The binder covered a largely helical surface of an NYN domain-containing protein from a Marinimicrobia bacterium. This surface ran from helices near the N terminus of the target, across neighbouring loops, to a long helix near its C terminus. The sequence used may represent a single domain of the protein.

Target sequence: MIRYIVDGHNFIHEVPVYLELLDRNYVECQKTLFRQFQDYTDSKKVAITLIFDGNPPWNPPDESDRLEICFSGSHDEADNLIISLAEKWQRRSIIVVTRDHGIRNAVTAAGCQTMMPTNFYELIRTKKSNRPFSGGIKNKHTLTPEEVREWKELMQSELTKRKTRLNNF

The starting design was a 78-residue minibinder: MSIFLLMYLFLDAIERAGGNAARNPRFRRWYRRNRRELWRYVDEFLRMSRDPRYRDDARSFRRFYRFFREQLRYYDAN

Computed backbone of the complex, before any changes:
Amino acid sequence: MIRYIVDGHNFIHEVPVYLELLDRNYVECQKTLFRQFQDYTDSKKVAITLIFDGNPPWNPPDESDRLEICFSGSHDEADNLIISLAEKWQRRSIIVVTRDHGIRNAVTAAGCQTMMPTNFYELIRTKKSNRPFSGGIKNKHTLTPEEVREWKELMQSELTKRKTRLNNF
Amino acid sequence: MSIFLLMYLFLDAIERAGGNAARNPRFRRWYRRNRRELWRYVDEFLRMSRDPRYRDDARSFRRFYRFFREQLRYYDAN
Repeated sequence: MIRYIVDGHNFIHEVPVYLELLDRNYVECQKTLFRQFQDYTDSKKVAITLIFDGNPPWNPPDESDRLEICFSGSHDEADNLIISLAEKWQRRSIIVVTRDHGIRNAVTAAGCQTMMPTNFYELIRTKKSNRPFSGGIKNKHTLTPEEVREWKELMQSELTKRKTRLNNF
Repeated sequence: MSIFLLMYLFLDAIERAGGNAARNPRFRRWYRRNRRELWRYVDEFLRMSRDPRYRDDARSFRRFYRFFREQLRYYDAN
């Protein structure tokens, strides 16, 4: 059975929907993440170990059979916990989800695989086992003419703004 | 050349395709030709959102990343 070890802080910051939620309401960000991971483990025969720095919040979420949530505690370093688990398990069925360069190198050297947070998010958001494939990603795919115009105007505005600064990329 | 120019041209190509860009042959050819660069810039929006030089624009860049990522995922699948 595949087990994903997810670098929780890295995942939230790398995945835009979660980064935006974090900016608005940390608790809702965390709850939304837990629910999505739980839904994925319910729909697929996989396990998830979700790792955060520090100590658990006041009301920690309940674990399930295939979703484990770990806090590194008084250790400064979720990184060290992730690497220790990878070194302990040393299996190709272990996939470490992080963009962090040092973690990816260390866990690969230990014999585990890696996955980018955005690729893992795409995987879990498009789960197939409980949903008829209706020809699309989530909800809205086709832009209305108004939406296209609004986004074109937005890109034009950004282009003009950056051109006048002379220190753009 | 500019990231904003390529995204503008992408949206313009969608607009000219007239309502079903995924099935429009001219759009499909344009998209295939530009797909790699479009994805590179989508990833660049995320990087810029975390660059201290763009702190005031970080929320906008995260919004751009999400929006264009979903569009590219749609056109890759269709």

All structures and outcomes described here came from computation, and no affinity was measured. At each step, a script introduced one or two mutations into the parent, the best design up to that point. The starting design could not be placed on the target with confidence.

Step 1 combined F to Y at position 64 with F to T at position 67, both in the binder's third helix. In comparison to the parent, the double mutant showed a gain in predicted affinity. A credible complex now emerged, in which Y64 lay against target W151, L154, M155 and E158 and hydrogen-bonded to E158, while T67 rested on W151. Tyrosine plausibly suited this site because its ring could cover nonpolar side chains while its hydroxyl reached an acid. Neither mutation was tested alone, so the credit could not be divided. Both were carried forward.

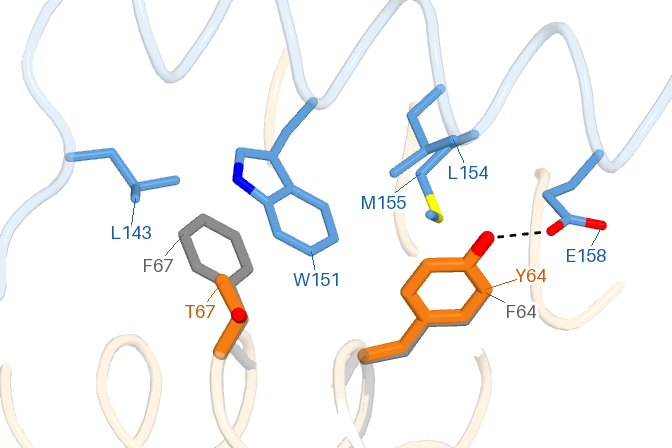
F to Y at position 64 and F to T at position 67 near target L143, W151, L154, M155 and E158, with the old binder laid onto the new pose (old side chains gray, new ones orange, target residues blue). Only one of the repeated predictions is pictured each time, with dashes for its possible hydrogen bonds; the description keeps to bonds found in a majority of the models.

Step 2 changed R to I at position 69, in the same helix. According to the prediction, this made the binder worse at holding the target. R69 had leaned on target L19, whereas the variant had no reliable placement at all. A short, branched side chain may have lacked the reach and polar tip this site needed. The parent was retained.

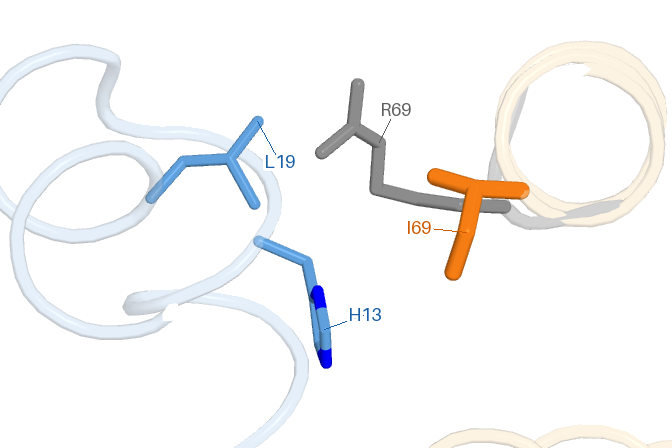
R to I at position 69 near target H13 and L19, with the variant laid onto the parent's pose.

In step 3, E to D at the adjacent position 70 was binding-neutral in the model. E70 had only grazed target H141, while D70 formed a salt bridge with target K140. Binder D57 also paired with target K161, but binder Q71 lost its hydrogen bond to the backbone of target H141. These changes may have offset one another, and the mutation was not kept.

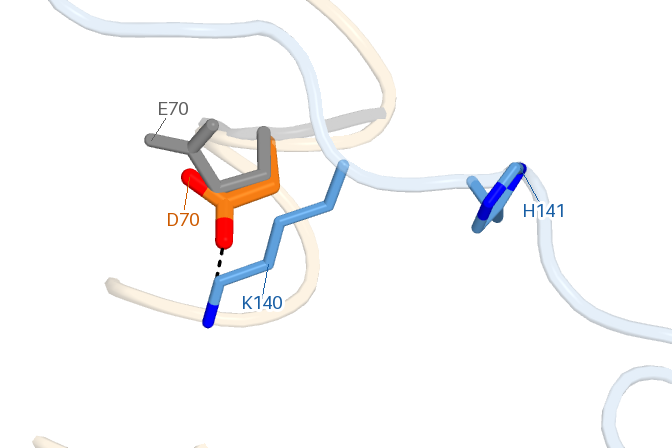
E to D at position 70 beside target K140 and H141.

Step 4 introduced A to G at position 77, near the end of the third helix. Per the model, this probably boosted affinity. A77 had sat against target R99, whereas G77 only brushed R99 and H101. New hydrogen bonds joined binder R28 to target H101 and the backbone of binder R73 to target R99, although binder R35 and R36 lost salt bridges to target D7. Removing the methyl group may have let the helix end settle more comfortably against the target. This variant became the parent.

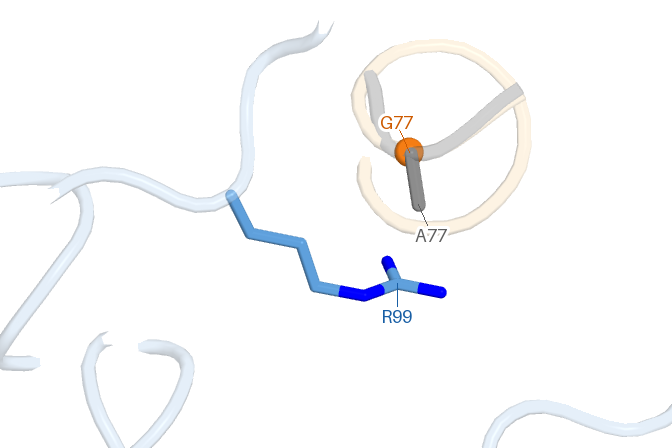
A to G at position 77 beside target R99.

Step 5 changed M to F at position 7, in the first helix. Relative to the parent, the binder carrying this mutation gained predicted affinity. Both side chains rested on target M155, which a rigid ring may have covered better than a flexible methionine. Elsewhere, binder D43 gained a hydrogen bond to target H13 and binder R36 met target D76 and D79, while binder I3, F4 and M48 left target F169. The benefit therefore need not have been local. F7 was carried forward.

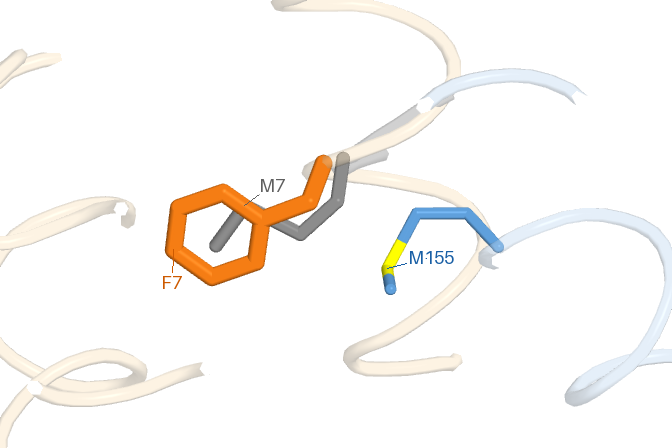
M to F at position 7 beside target M155.

Step 6, R to D at position 66 in the third helix, was predicted to make the binder better at holding the target. Neither residue made a lasting contact with the target, so direct interactions did not explain the result. Binder R69 did gain a hydrogen bond to target H13, and an acid nearby might have helped to orient it in this arginine-rich helix. D66 was kept.

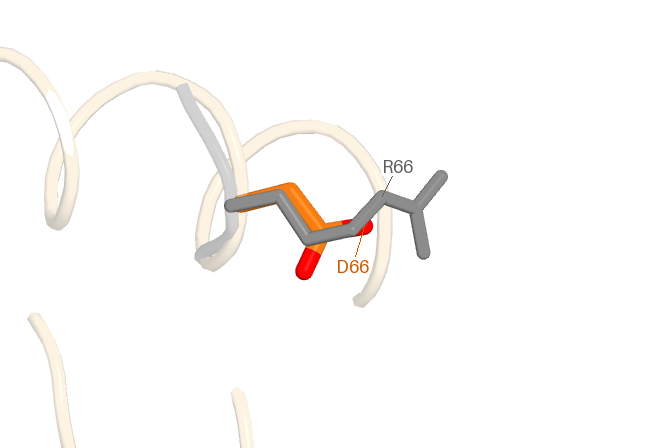
R to D at position 66, with no target residue close enough to be drawn.

In step 7, F to M at position 61, also in the third helix, was neutral for predicted binding. F61 had skimmed target R162, and M61 made similarly marginal contact with target E158. Binder R40 took over from R36 in a salt bridge with target D53. Position 61 seemed to lie at the edge of the interface, where either hydrophobic residue served. The parent was unchanged.

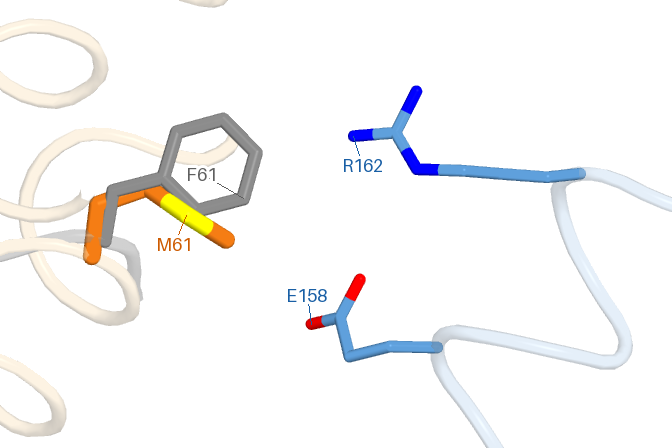
F to M at position 61 near target E158 and R162.

Step 8 paired F to Y at position 4, in the first helix, with D to R at position 43, in the second. Per the model, the pair probably lowered affinity by a large margin. Y4 preserved the contacts of F4 with target E158, L159 and R162, reached F169 and hydrogen-bonded to R162. In contrast, D43 had hydrogen-bonded to target H9 and H13, and R43 found no stable partner. The binder shifted on the target, and its R35 lost contact with target D79 and D100. Replacing a short acceptor with a long cation beside the histidines was the likelier cause, although neither mutation was isolated. Both were discarded.

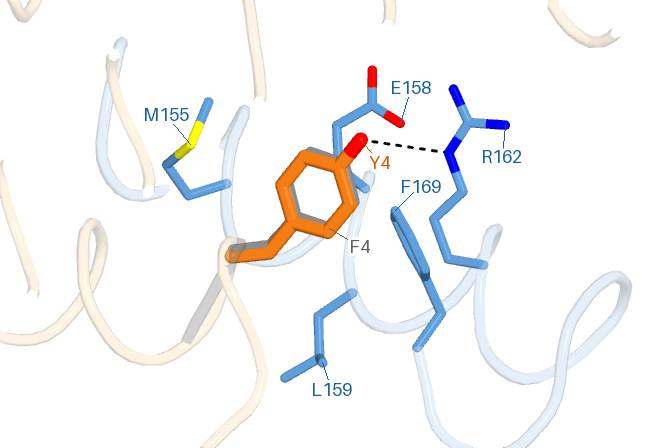
F to Y at position 4 near target M155, E158, L159, R162 and F169, with the old binder laid onto the new pose.

Step 9 changed Y to I at position 74, in the third helix. Compared with the parent, this binder showed a loss of predicted affinity. Y74 had lain on target T142, and I74 touched K140 and H141 as well, but binder R73 lost its hydrogen bond to the backbone of target I137. Touching more residues did not compensate, perhaps because the branched side chain seated this loop less well than a flat ring. Y74 was retained.

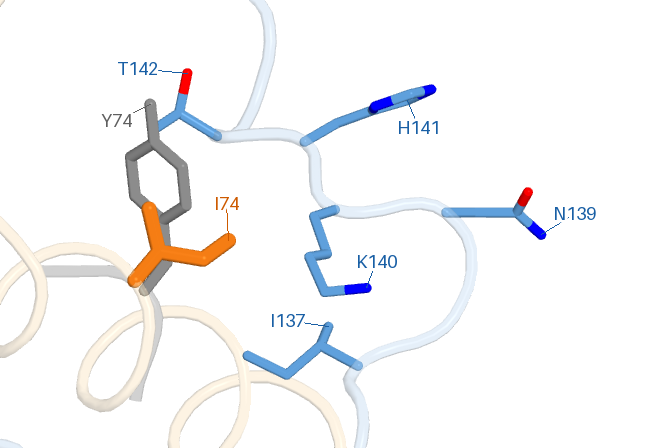
Y to I at position 74 beside target I137, N139, K140, H141 and T142.

Step 10 introduced D to Q at position 76, near the end of that helix. According to the prediction, it made the binder far worse at holding the target. The mutation removed an apparent repulsion with target D100, added a hydrogen bond to target N10 and preserved a backbone hydrogen bond with target H101. However, binder R36 lost its salt bridges to target D7 and D79, and binder R35 no longer lay against D100. The aspartate may have helped to organize the surrounding charges, an effect that its own contacts with the target did not reveal. The variant was dropped.

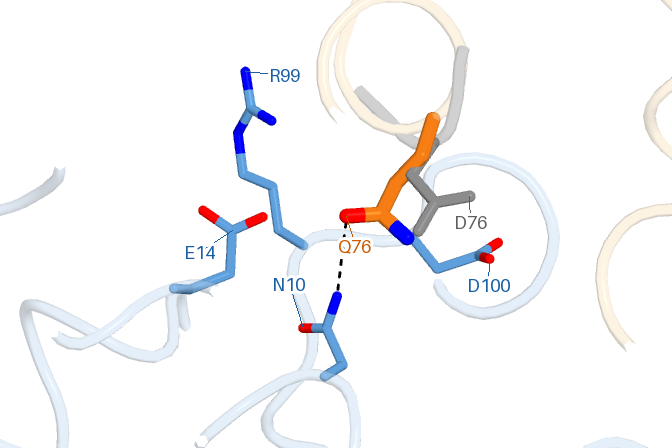
D to Q at position 76 near target N10, E14, R99 and D100.

In step 11, R to V at position 36, in the second helix, was a large loss for predicted binding. R36 had reached into an acidic cluster on the target, forming salt bridges with D7, D53 and D79. V36 merely touched target E77, and binder R73 also came away from target I137. A short nonpolar side chain could neither reach the carboxylates nor balance their charge, which probably accounted for the result. R36 stayed.

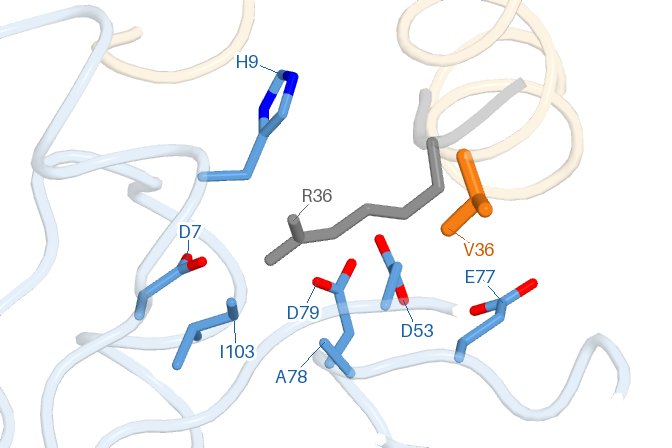
R to V at position 36 near target D7, H9, D53, E77 and D79.

Step 12 combined F to H at position 7 with R to L at position 32, in the first and second helices respectively. The model indicated that affinity probably fell steeply. Binder H7 still lay on target M155, although it was more polar than the ring it replaced. R32 had formed a salt bridge with target D100, whereas L32 made no persistent contact. Either change could have been costly, and their effects were not separated. Neither was kept.

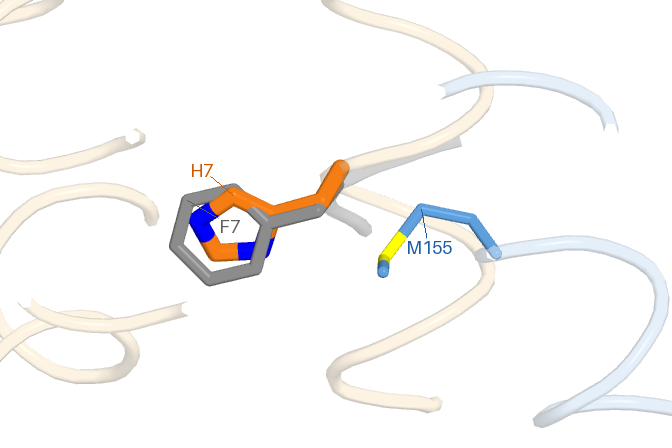
F to H at position 7 beside target M155.

Step 13 changed F to L at position 7 and Y to L at position 8, both in the first helix. Against the parent, the binder showed essentially no change in predicted affinity. L7 remained on target M155, and L8 kept the contacts of Y8 with target K152 and Q156 while also reaching M155. Aromatic rings thus appeared dispensable here, at least when both positions held leucine. The parent was retained.

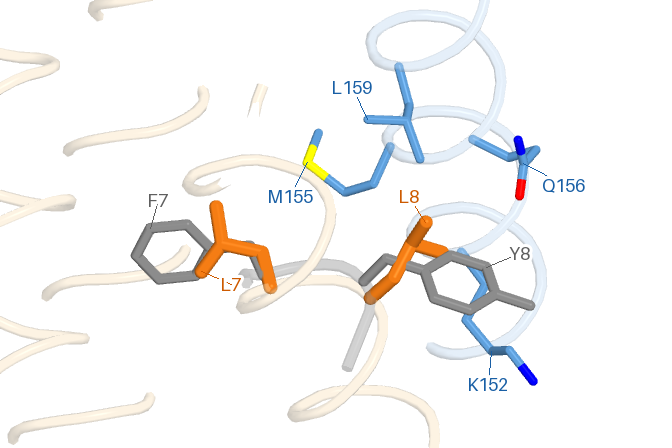
F to L at position 7 and Y to L at position 8 near target K152, M155, Q156 and L159.

Step 14, Y to F at position 8 alone, was predicted to leave the binder no better or worse at holding the target. F8 lay against target K152 and Q156 just as Y8 had, suggesting that nonpolar bulk mattered more than the hydroxyl. The mutation was not adopted.

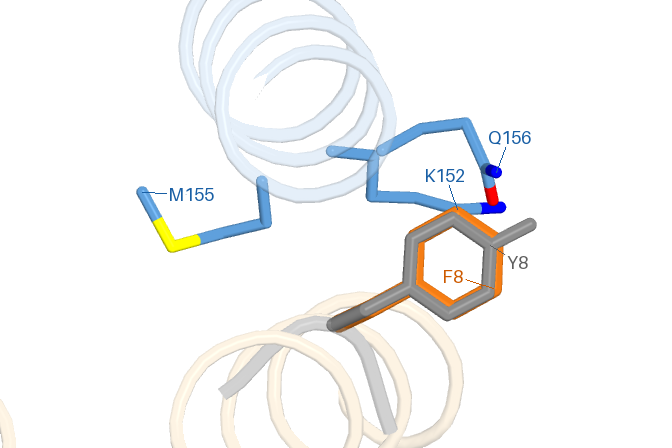
Y to F at position 8 near target K152, M155 and Q156.

In step 15, R to V at position 50, in the second helix, was a loss for modelled binding. R50 had held target D23 through a salt bridge and a hydrogen bond to its backbone, whereas V50 had no steady partner. Valine presumably lacked both the length and the charge for this site, and R50 was retained.

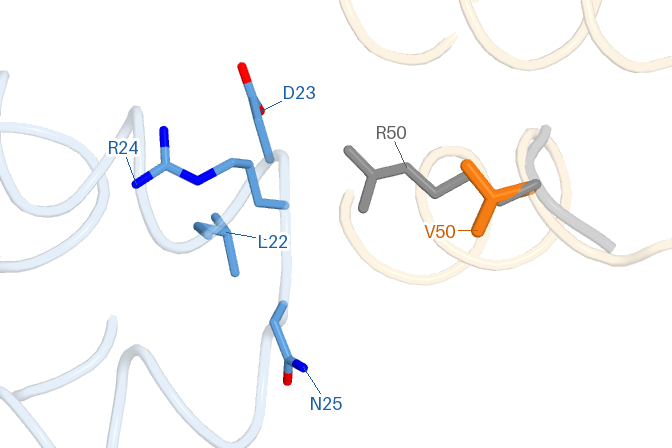
R to V at position 50 near target L22, D23, R24 and N25.

The best design overall was the one obtained in step 6, which differed from the start in carrying F7, Y64, D66, T67 and G77. Its interface was modelled with confidence, and it was predicted to bind far better than the starting design.

Final sequence: MSIFLLFYLFLDAIERAGGNAARNPRFRRWYRRNRRELWRYVDEFLRMSRDPRYRDDARSFRRYYDTFREQLRYYDGN

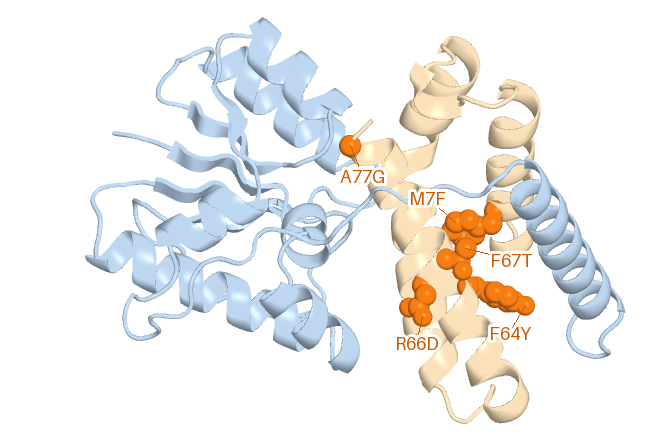
The whole final complex, with the target in pale blue, the binder in pale orange and the side chains that differ from the start as orange spheres.

Taken together, the predictions favored nonpolar cover for the target's C-terminal helix, from W151 to L159. Binder F4, L5, F7, Y8, L11, Y64, T67 and F68 supplied it, with Y64 also hydrogen-bonding to target E158. Phenylalanine was preferred to methionine at position 7, although leucine was tolerated at 7 and 8 together. The target's acidic sites favored long, positive side chains, above all binder R36 at D7, D53 and D79, and also R50 at D23. Binder R32 and R35 extended this network to target D100, and D43 offered a short acceptor to target H9 and H13, but none of these was tested alone.

Along the third helix, the models favored aspartate at 66, arginine at 69 beside target H13 and L19, tyrosine at 74 on target T142, and aspartate and glycine at 76 and 77 beside target R99 to H101. Positions 8, 61 and 70 accepted conservative changes. The predictions argued against short, branched hydrophobic residues at 36, 50, 69 and 74, and against replacing D76 with glutamine merely because it sat near a like charge.